A binder for this site had to cover exposed leucine and tryptophan side chains while also accommodating the charged and polar groups around them. Burying hydrocarbon is generally favorable, but a polar group that loses its water needs a new partner, so the two demands can compete. The target was a DUF1284 domain-containing protein from Vibrio sp. SS-MA-C1-2, and the binder was a helical miniprotein of 76 residues.

Target sequence: MIKLRPHHLLCCLTFSGKGYTQAFIDNYYQIIGRLKKQEKVKIVASPDDICSPVCQDKSHHCFESRITARDQAVLEDFERYTDLHLKVDSIIEPNLLFNDEIQKFFKQDLIRTGCIDCQWKDLCDLEAENNFSSAVLNRKEV

Starting binder sequence: GSSLSDAELEARFEKIMEDVVARNRKENGGHVDEDQLRKDMSKAHKAFAKKHDLTFEQKLNLLYMQNDHYAAAAAQ

Backbone model:
């Protein structure tokens, strides 16, 4: 079972194979591979399986209040625009989180309240404008 | 599109990012204002992309460079 905090639901849509460290990138590729195989997702409130290589250092930003607020904004947007009723401890199939309808909501800025102050916003904007064509989640892997 | 190579574009953009960080520190008593730095870097990237008529892939590669500079500055 893959643990994802709410704002990483959006980040998985746009991850293009780059990030903080090579360890972070390698882990992210593994997580996306498991999502493509439809391993179930558990929604969590704190450091998740994407952050685990970088969040073992207590000085990391994973626990900052602005990151927690970002997670809450994502849950509220999903409640507003989908029938998923996501909350912490929800267990859900990846195909309900990562599909064409969710990508359309992303492009329409309906589910991006949590992106406003994100350091990656311009990158995510660019990926959405290019129909997620560079996103690892949409690639065919060997 | 620009007639400059990707390496030339990267070198010029890296210099721009270094200058944006240095200006932010100078204006803030040696400390980084993270919100202002993010906004200034975004403006600089958009201006550079327009000036050189960058492709999607060129814009994307430079955004990864930008975020590396941001993260390094914000960690201090």
């Amino acid at each position: 079972m893959i643990k994802l905090r709410p704002h990483h639901l959006l980040c998985c849509l746009t991850f293009s194979g780059k990030g903080y460290t090579q360890a972070f990138i390698d882990n992210y590729y593994q997580i996306i591979g498991r999502l493509k195989k439809q391993e179930k997702v558990k929604i969590v409130a704190s450091p998740d399986d994407i952050c685990s290589p970088v969040c073992q250092d207590k000085s990391h930003h994973c626990f900052e209040s602005r990151i927690t607020a970002r997670d809450q904004a994502v849950l509220e947007d999903f409640e507003r625009y989908t029938d998923l009723h996501l909350k912490v401890d929800s267990i859900i199939e990846p195909n309900l989180l990562f599909n064409d309808e969710i990508q359309k909501f992303f492009k329409q800025d309906l589910i991006r309240t949590g992106c406003i102050d994100c350091q990656w916003k311009d990158l995510c904007d660019l990926e959405a404008e290019n129909n997620f064509s560079s996103a690892v989640l949409n690639r065919k892997e060997v | 599109g620009s007639s400059l190579s990707d390496a030339e574009l990267e070198a010029r953009f890296e210099k721009i990012m270094e200058d944006v960080v240095a200006r932010n520190r100078k204006e803030n008593g040696g400390h980084v204002d993270e919100d202002q730095l993010r906004k200034d870097m975004s403006k600089a990237h958009k201006a550079f992309a327009k000036k050189h008529d960058l492709t999607f892939e060129q814009k994307l590669n430079l955004l990864y460079m930008q975020n590396d500079h941001y993260a390094a500055a914000a960690a201090q």

Every structure and effect here was computed, with predictions standing in for laboratory measurements.

In the starting model, the binder's third helix lay along the target's helical residues W120, D122, L123, L126 and N130, and reached loop residues K18, Q119 and S134. Its second helix contributed R38 and S42. Each variant was made from the incumbent, the best design up to that point, and compared with it. All mutations were in the binder.

For F56D/E57D, the predicted effect was strongly negative. In the third helix, F56 had rested against the target's L126, N130 and S134, while E57 only grazed S134. The variant could not be placed reliably on the target. Exchanging a broad ring for a small charged group probably hurt, but aspartate also favors helices poorly, and the two mutations could not be judged separately.

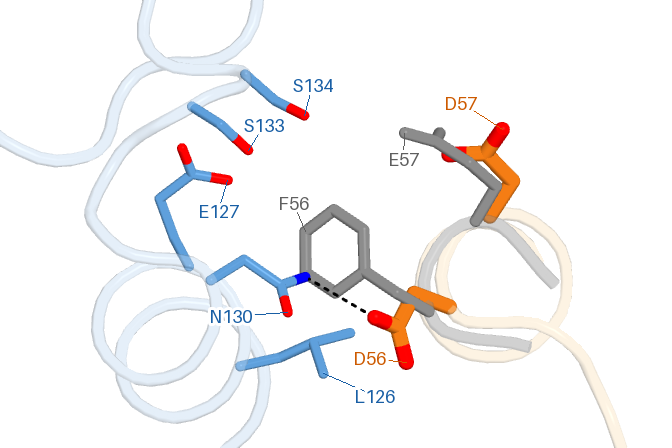
The F56D/E57D site near target L126, E127, N130, S133 and S134, with old side chains in gray, new ones in orange and target residues in blue. Dashes in these pictures mark polar contacts in a single prediction; the description keeps to bonds found in a majority of the models.

L60S gave stronger predicted binding and became the incumbent. One helical turn from F56, the leucine had leaned on the target's L123 and L126, whereas serine only brushed them. The reduced contact did not explain the gain, although a small polar residue may have let the neighboring side chains settle more comfortably.

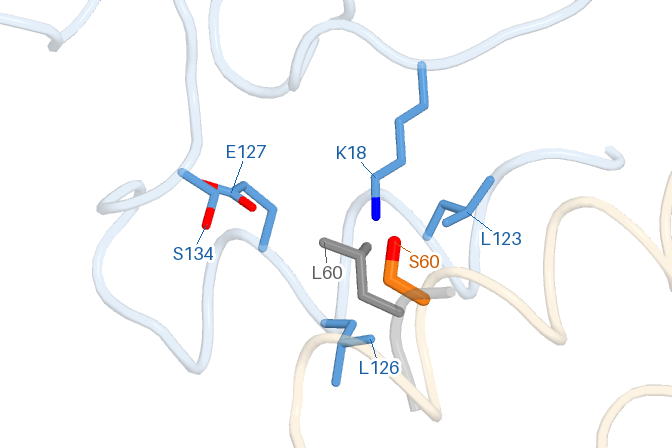
L60S beside target K18, L123, L126, E127 and S134.

Y64D was expected to reduce affinity sharply. The tyrosine, another turn along the helix, had spanned the target's K18, W120 and L123, and with aspartate the model found no dependable arrangement of the complex. A carboxylate might seem a natural partner for K18, but this one was probably too short, and costly to desolvate beside the hydrophobic residues.

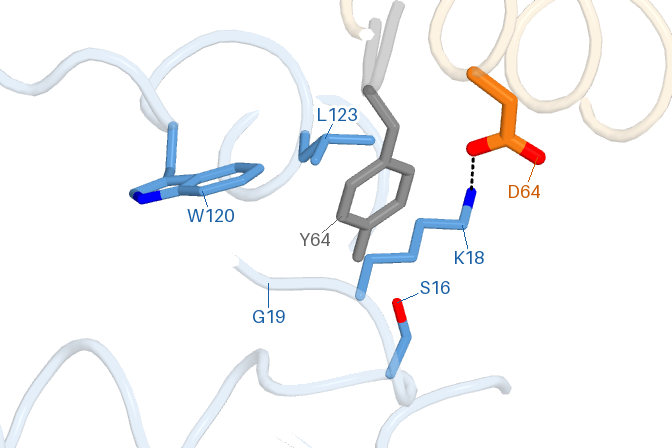
Y64D with target S16, K18, G19, W120 and L123.

With Y64H, predicted binding was weaker. Histidine stayed against the target's K18 and L123 but no longer reached W120. The smaller ring apparently gave up surface without forming a hydrogen bond in return.

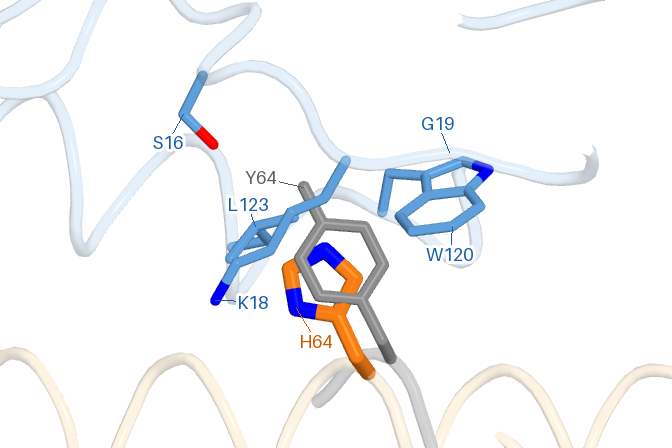
Y64H among target S16, K18, G19, W120 and L123.

The predicted effect of F56P was negative. In the incumbent, phenylalanine covered the target's L126, E127, N130 and S134, while proline kept no lasting contact with the target. Losing the ring's broad face was a likely cause, and proline may also have disturbed the local backbone.

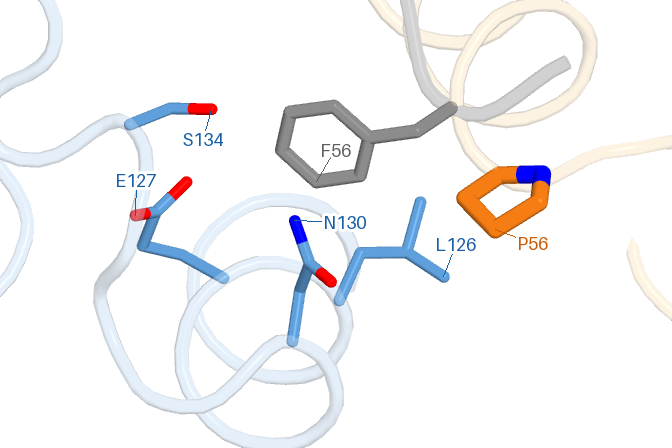
F56P opposite target L126, E127, N130 and S134.

F56Y/Y70F also had weaker predicted binding. Y56 retained contact with the target's L126 and N130 and hydrogen-bonded to E127, but lost S134. Farther along the helix, F70 scarcely met the target's Q119, against which tyrosine had rested, and binder R38 lost contact with target D117. The new hydrogen bond evidently did not offset these changes, though neither mutation could be blamed alone.

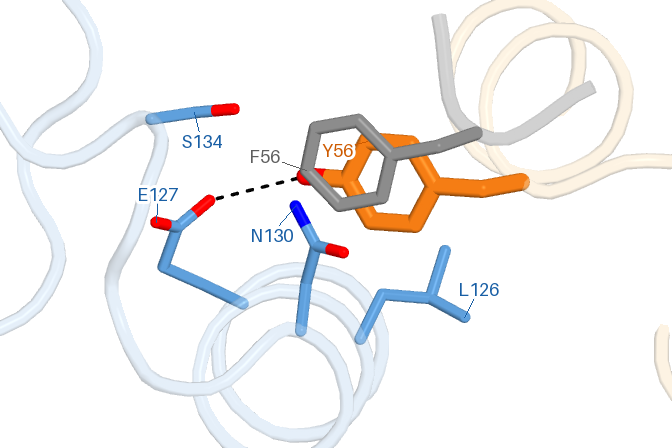
The F56Y mutation with target L126, E127, N130 and S134.

R38A was expected to reduce affinity. From the second helix, arginine had lain against the target's D117 and donated a hydrogen bond to its backbone. Alanine had neither the reach nor the donor groups to do this. A salt bridge appeared between binder E34 and target R66, but seemingly did not make up the loss.

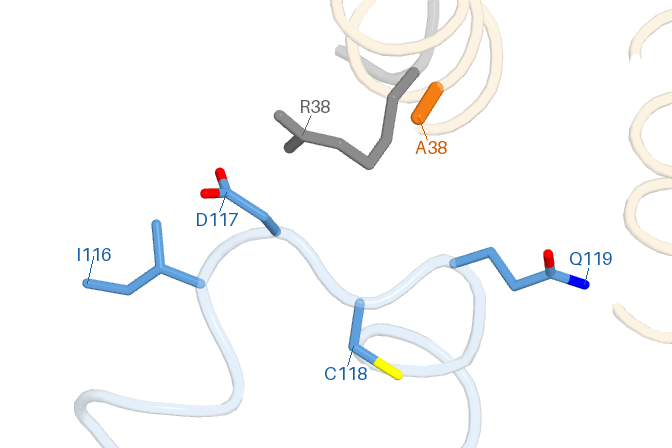
R38A facing target I116, D117, C118 and Q119.

Q66K had a positive predicted effect and was carried forward. This glutamine in the binder's third helix had made only glancing contact with the target's D122. Lysine formed a salt bridge with D122 and a hydrogen bond to the backbone of target Q119. Its long, flexible chain plausibly delivered a positive charge to a spot where both oxygen partners could use it.

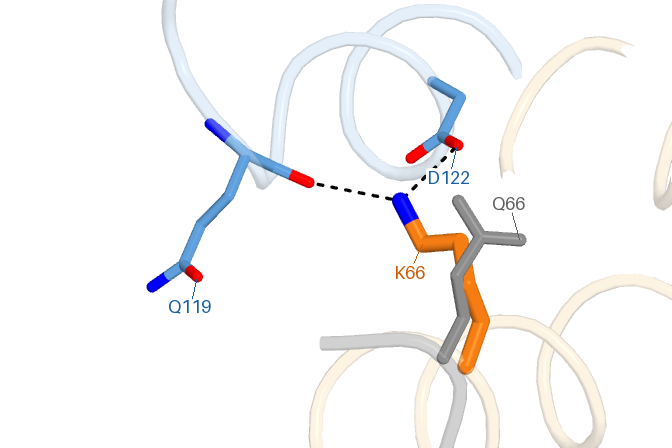
Q66K next to target Q119 and D122.

Predicted binding was much weaker with N67P. Asparagine had sat against the target's W120, and the proline variant yielded no trustworthy model of the complex. Proline lacks the backbone amide hydrogen that a helix needs, so it probably distorted the segment carrying several interface residues.

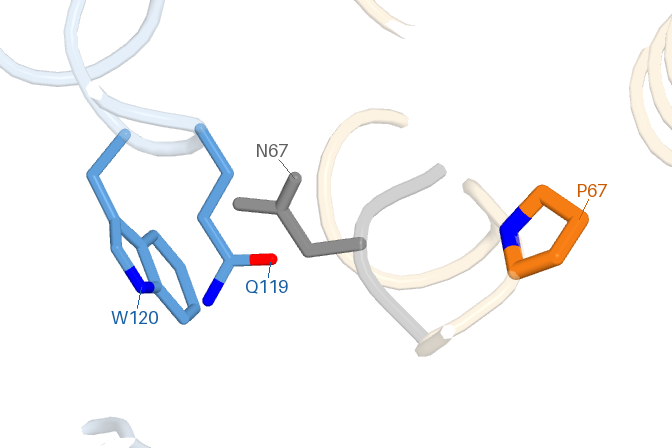
N67P laid onto the earlier design's pose, with target Q119 and W120.

For F56I/L63T, the predicted effect was strongly negative. F56 had covered the patch around the target's L126, and L63 had lain against target D122 and L123. After the mutations, the binder's placement was uncertain. Both replacements were smaller and branched at the beta carbon, which could have cost surface and helix stability, but their individual effects remained unknown.

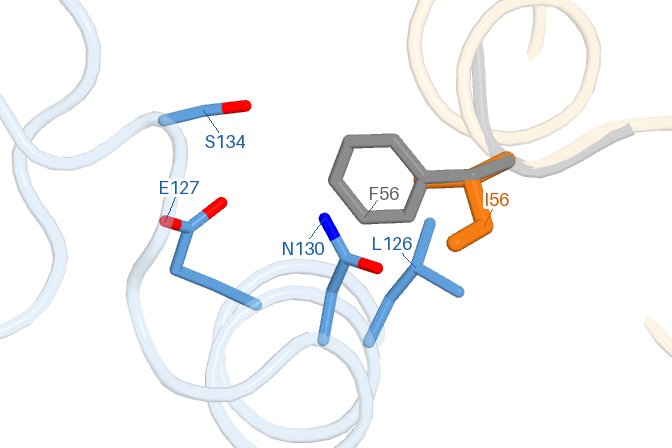
The F56I mutation laid onto the earlier design's pose, with target L126, E127, N130 and S134.

Y70I was expected to reduce affinity greatly. Isoleucine did not maintain the tyrosine's contact with the target's Q119. Binder R38 also came away from target D117, and binder K66 lost its hydrogen bond to the Q119 backbone. Since R38 had slipped in the variant containing Y70F too, the tyrosine may have helped hold this whole group of contacts against the target loop.

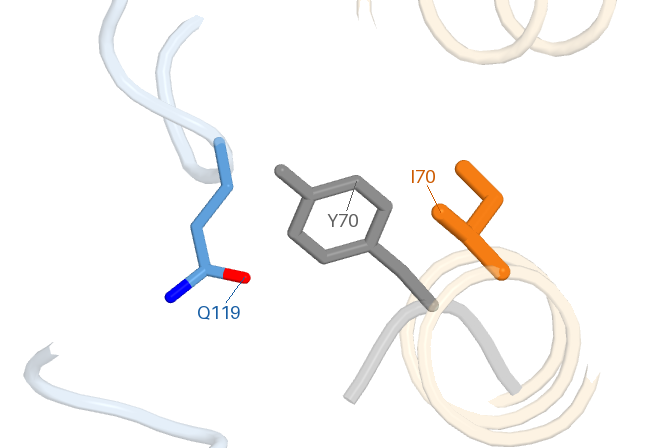
Y70I near target Q119.

K43A/Y64Q gave stronger predicted binding, and both mutations entered the incumbent. Position 43, in the second helix, made no persistent target contact with either side chain. Y64 had by then been hydrogen-bonded to the target's S16 while touching K18, W120 and L123. Glutamine kept only the K18 contact but added a hydrogen bond to the backbone of target G19, and binder S60 gained one to K18. A better polar fit to this loop was a plausible explanation, although a contribution from K43A could not be excluded.

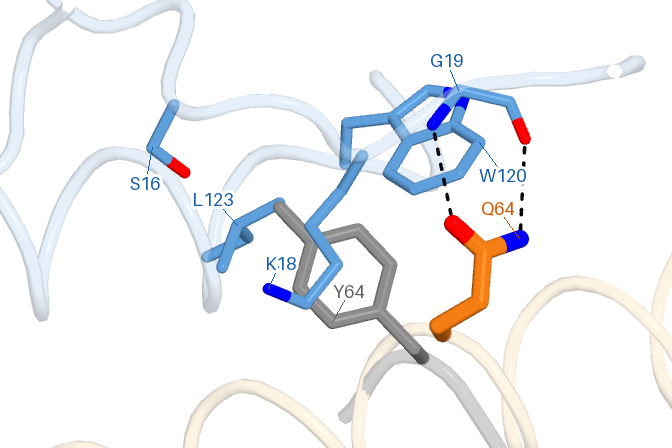
The Y64Q mutation with target S16, K18, G19, W120 and L123.

R38Y had a negative predicted effect. Tyrosine preserved the arginine's contact with the target's Q119 but lost D117, including the backbone hydrogen bond. Together with the alanine result, this suggested that bulk was insufficient and that the position needed arginine's reach and hydrogen-bond donors.

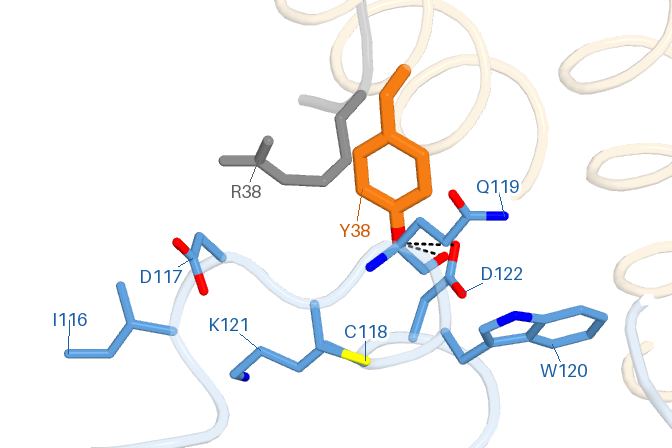
R38Y alongside the target stretch from I116 to D122.

F56H left predicted binding essentially unchanged, and the incumbent kept its phenylalanine. Histidine lay against the target's L126, E127 and N130 and hydrogen-bonded to E127, while losing S134. A flat ring seemed able to serve here even when polar, perhaps because the new bond compensated for the smaller surface.

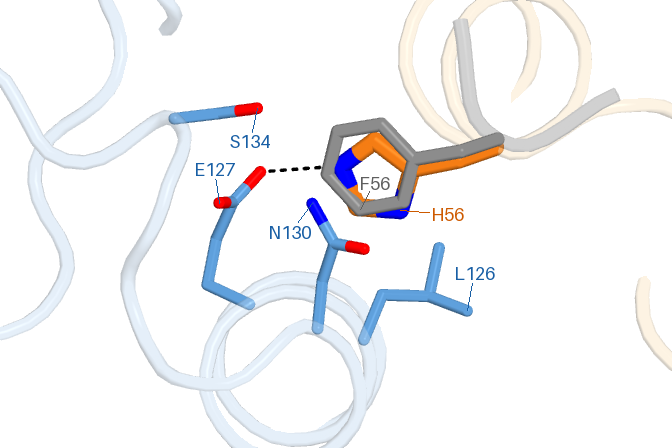
F56H against target L126, E127, N130 and S134.

With S60L/N67L, predicted binding was far weaker. L60 regained contact with the target's L123 and L126 and touched K18, but could not make the serine's hydrogen bond to that lysine. L67 met target Q119 and W120, as asparagine had. Elsewhere, binder R38 and K66 lost their hydrogen bonds to the target backbone. Added hydrocarbon thus appeared to come at the expense of polar contacts, in keeping with the earlier preference for S60, though the share due to N67L was unresolved.

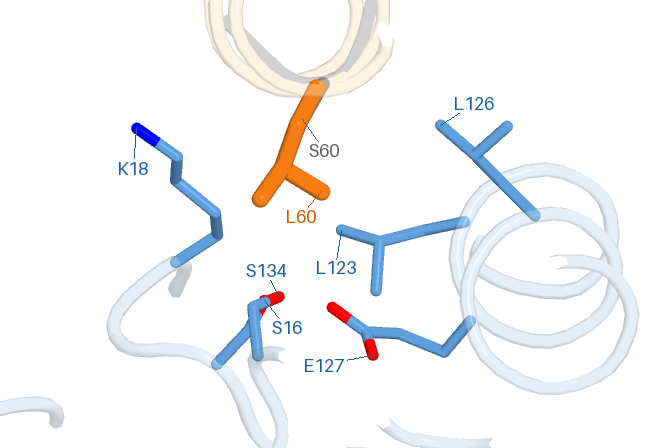
The S60L mutation with target S16, K18, L123, L126, E127 and S134.

Q64N was expected to reduce affinity substantially. Asparagine still touched the target's K18, but the hydrogen bond to the G19 backbone disappeared. The two side chains carry the same amide and differ by one methylene, so the likely problem was reach. This supported the idea that glutamine's bond to the loop mattered.

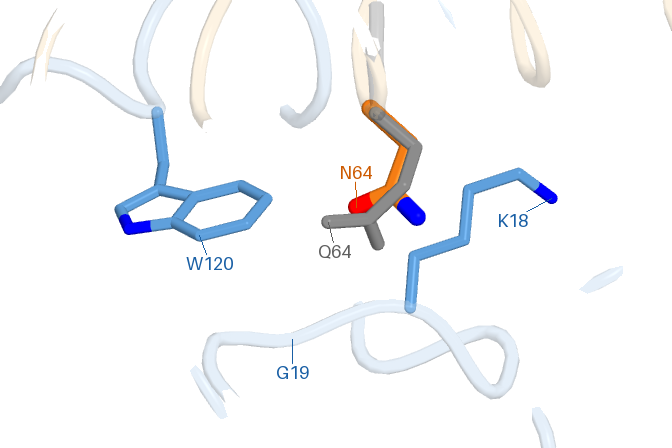
Q64N by target K18, G19 and W120.

The predicted effect of A74L was positive, making this variant the incumbent. Near the end of the third helix, neither alanine nor leucine held a consistent contact with the target. The interface therefore offered no explanation, and any benefit to the binder's own packing remained a guess.

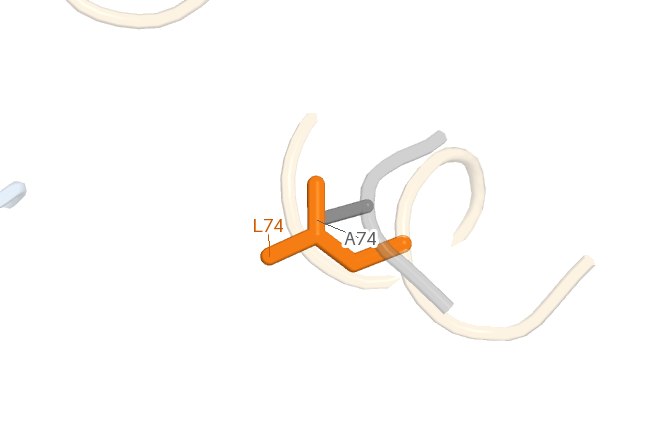
A74L, with no target residue close enough to be drawn.

K59F/Q64S had much weaker predicted binding. K59 had rested against the target's L126, and Q64 had engaged target K18 and G19. The variant had no reliably modelled binding position. Serine was probably too short for the G19 backbone, as asparagine had been, but the rigid ring at 59 could also have interfered.

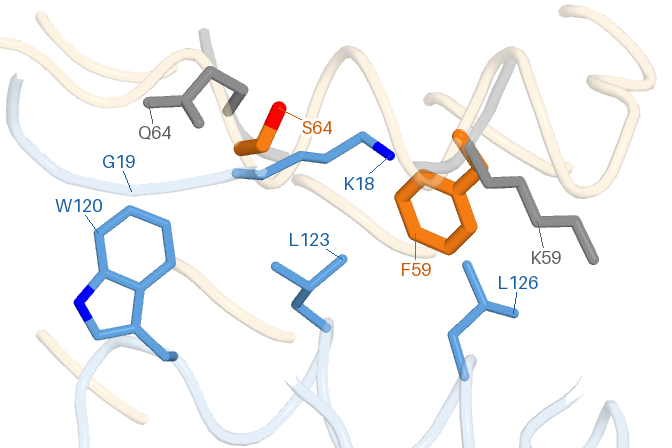
K59F/Q64S with target K18, G19, W120, L123 and L126.

For S42N, the predicted effect was strongly negative. Serine, in the second helix, had hydrogen-bonded to the target's D122, whereas asparagine made only marginal contact with D122 and Q119. Although asparagine can also donate hydrogen bonds, the geometry here apparently suited a compact hydroxyl.

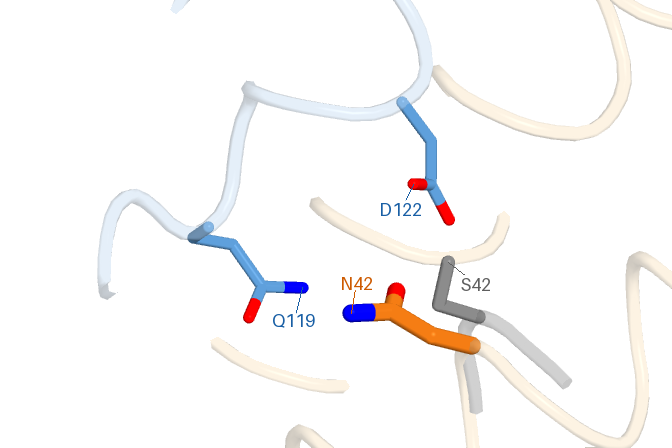
S42N near target Q119 and D122.

The best design overall was the A74L variant, which carried K43A/L60S/Y64Q/Q66K/A74L relative to the start. Its predicted binding was far stronger than that of the starting design, and its interface was modelled with confidence.

Final binder sequence: GSSLSDAELEARFEKIMEDVVARNRKENGGHVDEDQLRKDMSAAHKAFAKKHDLTFEQKSNLLQMKNDHYAAALAQ

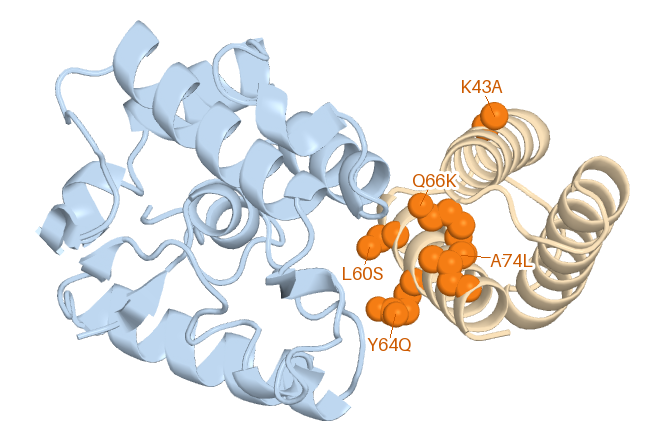
The whole final complex, with the target in pale blue, the binder in pale orange and side chains that differ from the start as orange spheres.

Taken together, the predictions favored a binder that surrounded a modest hydrophobic contact with well-placed polar groups. At binder position 56 they favored a flat ring, phenylalanine or histidine, over the target's L126, E127 and N130. Binder K59 and L63 covered target L126 and L123, and N67 lay against Q119 and W120, although replacements at 59 and 63 were tested only alongside other mutations. Facing the target's K18 and G19, the preferred residues were a small serine at 60 and a glutamine at 64, long enough to reach the backbone. Binder N61 also bonded to K18 in the final model.

Around the target's D117, Q119 and D122, the predictions favored arginine at binder position 38 and lysine at 66 as donors to the backbone, with that lysine and a serine at 42 both engaging D122. Tyrosine at 70 appeared to support this group, and binder E34 paired with target R66 nearby. Leucine at 74 was favored for reasons the contacts did not reveal. The changes to avoid, by these predictions, were proline at 56 or 67, short side chains at 64, asparagine at 42, isoleucine at 70, and hydrophobic replacements that sacrificed hydrogen bonds to the target's loops.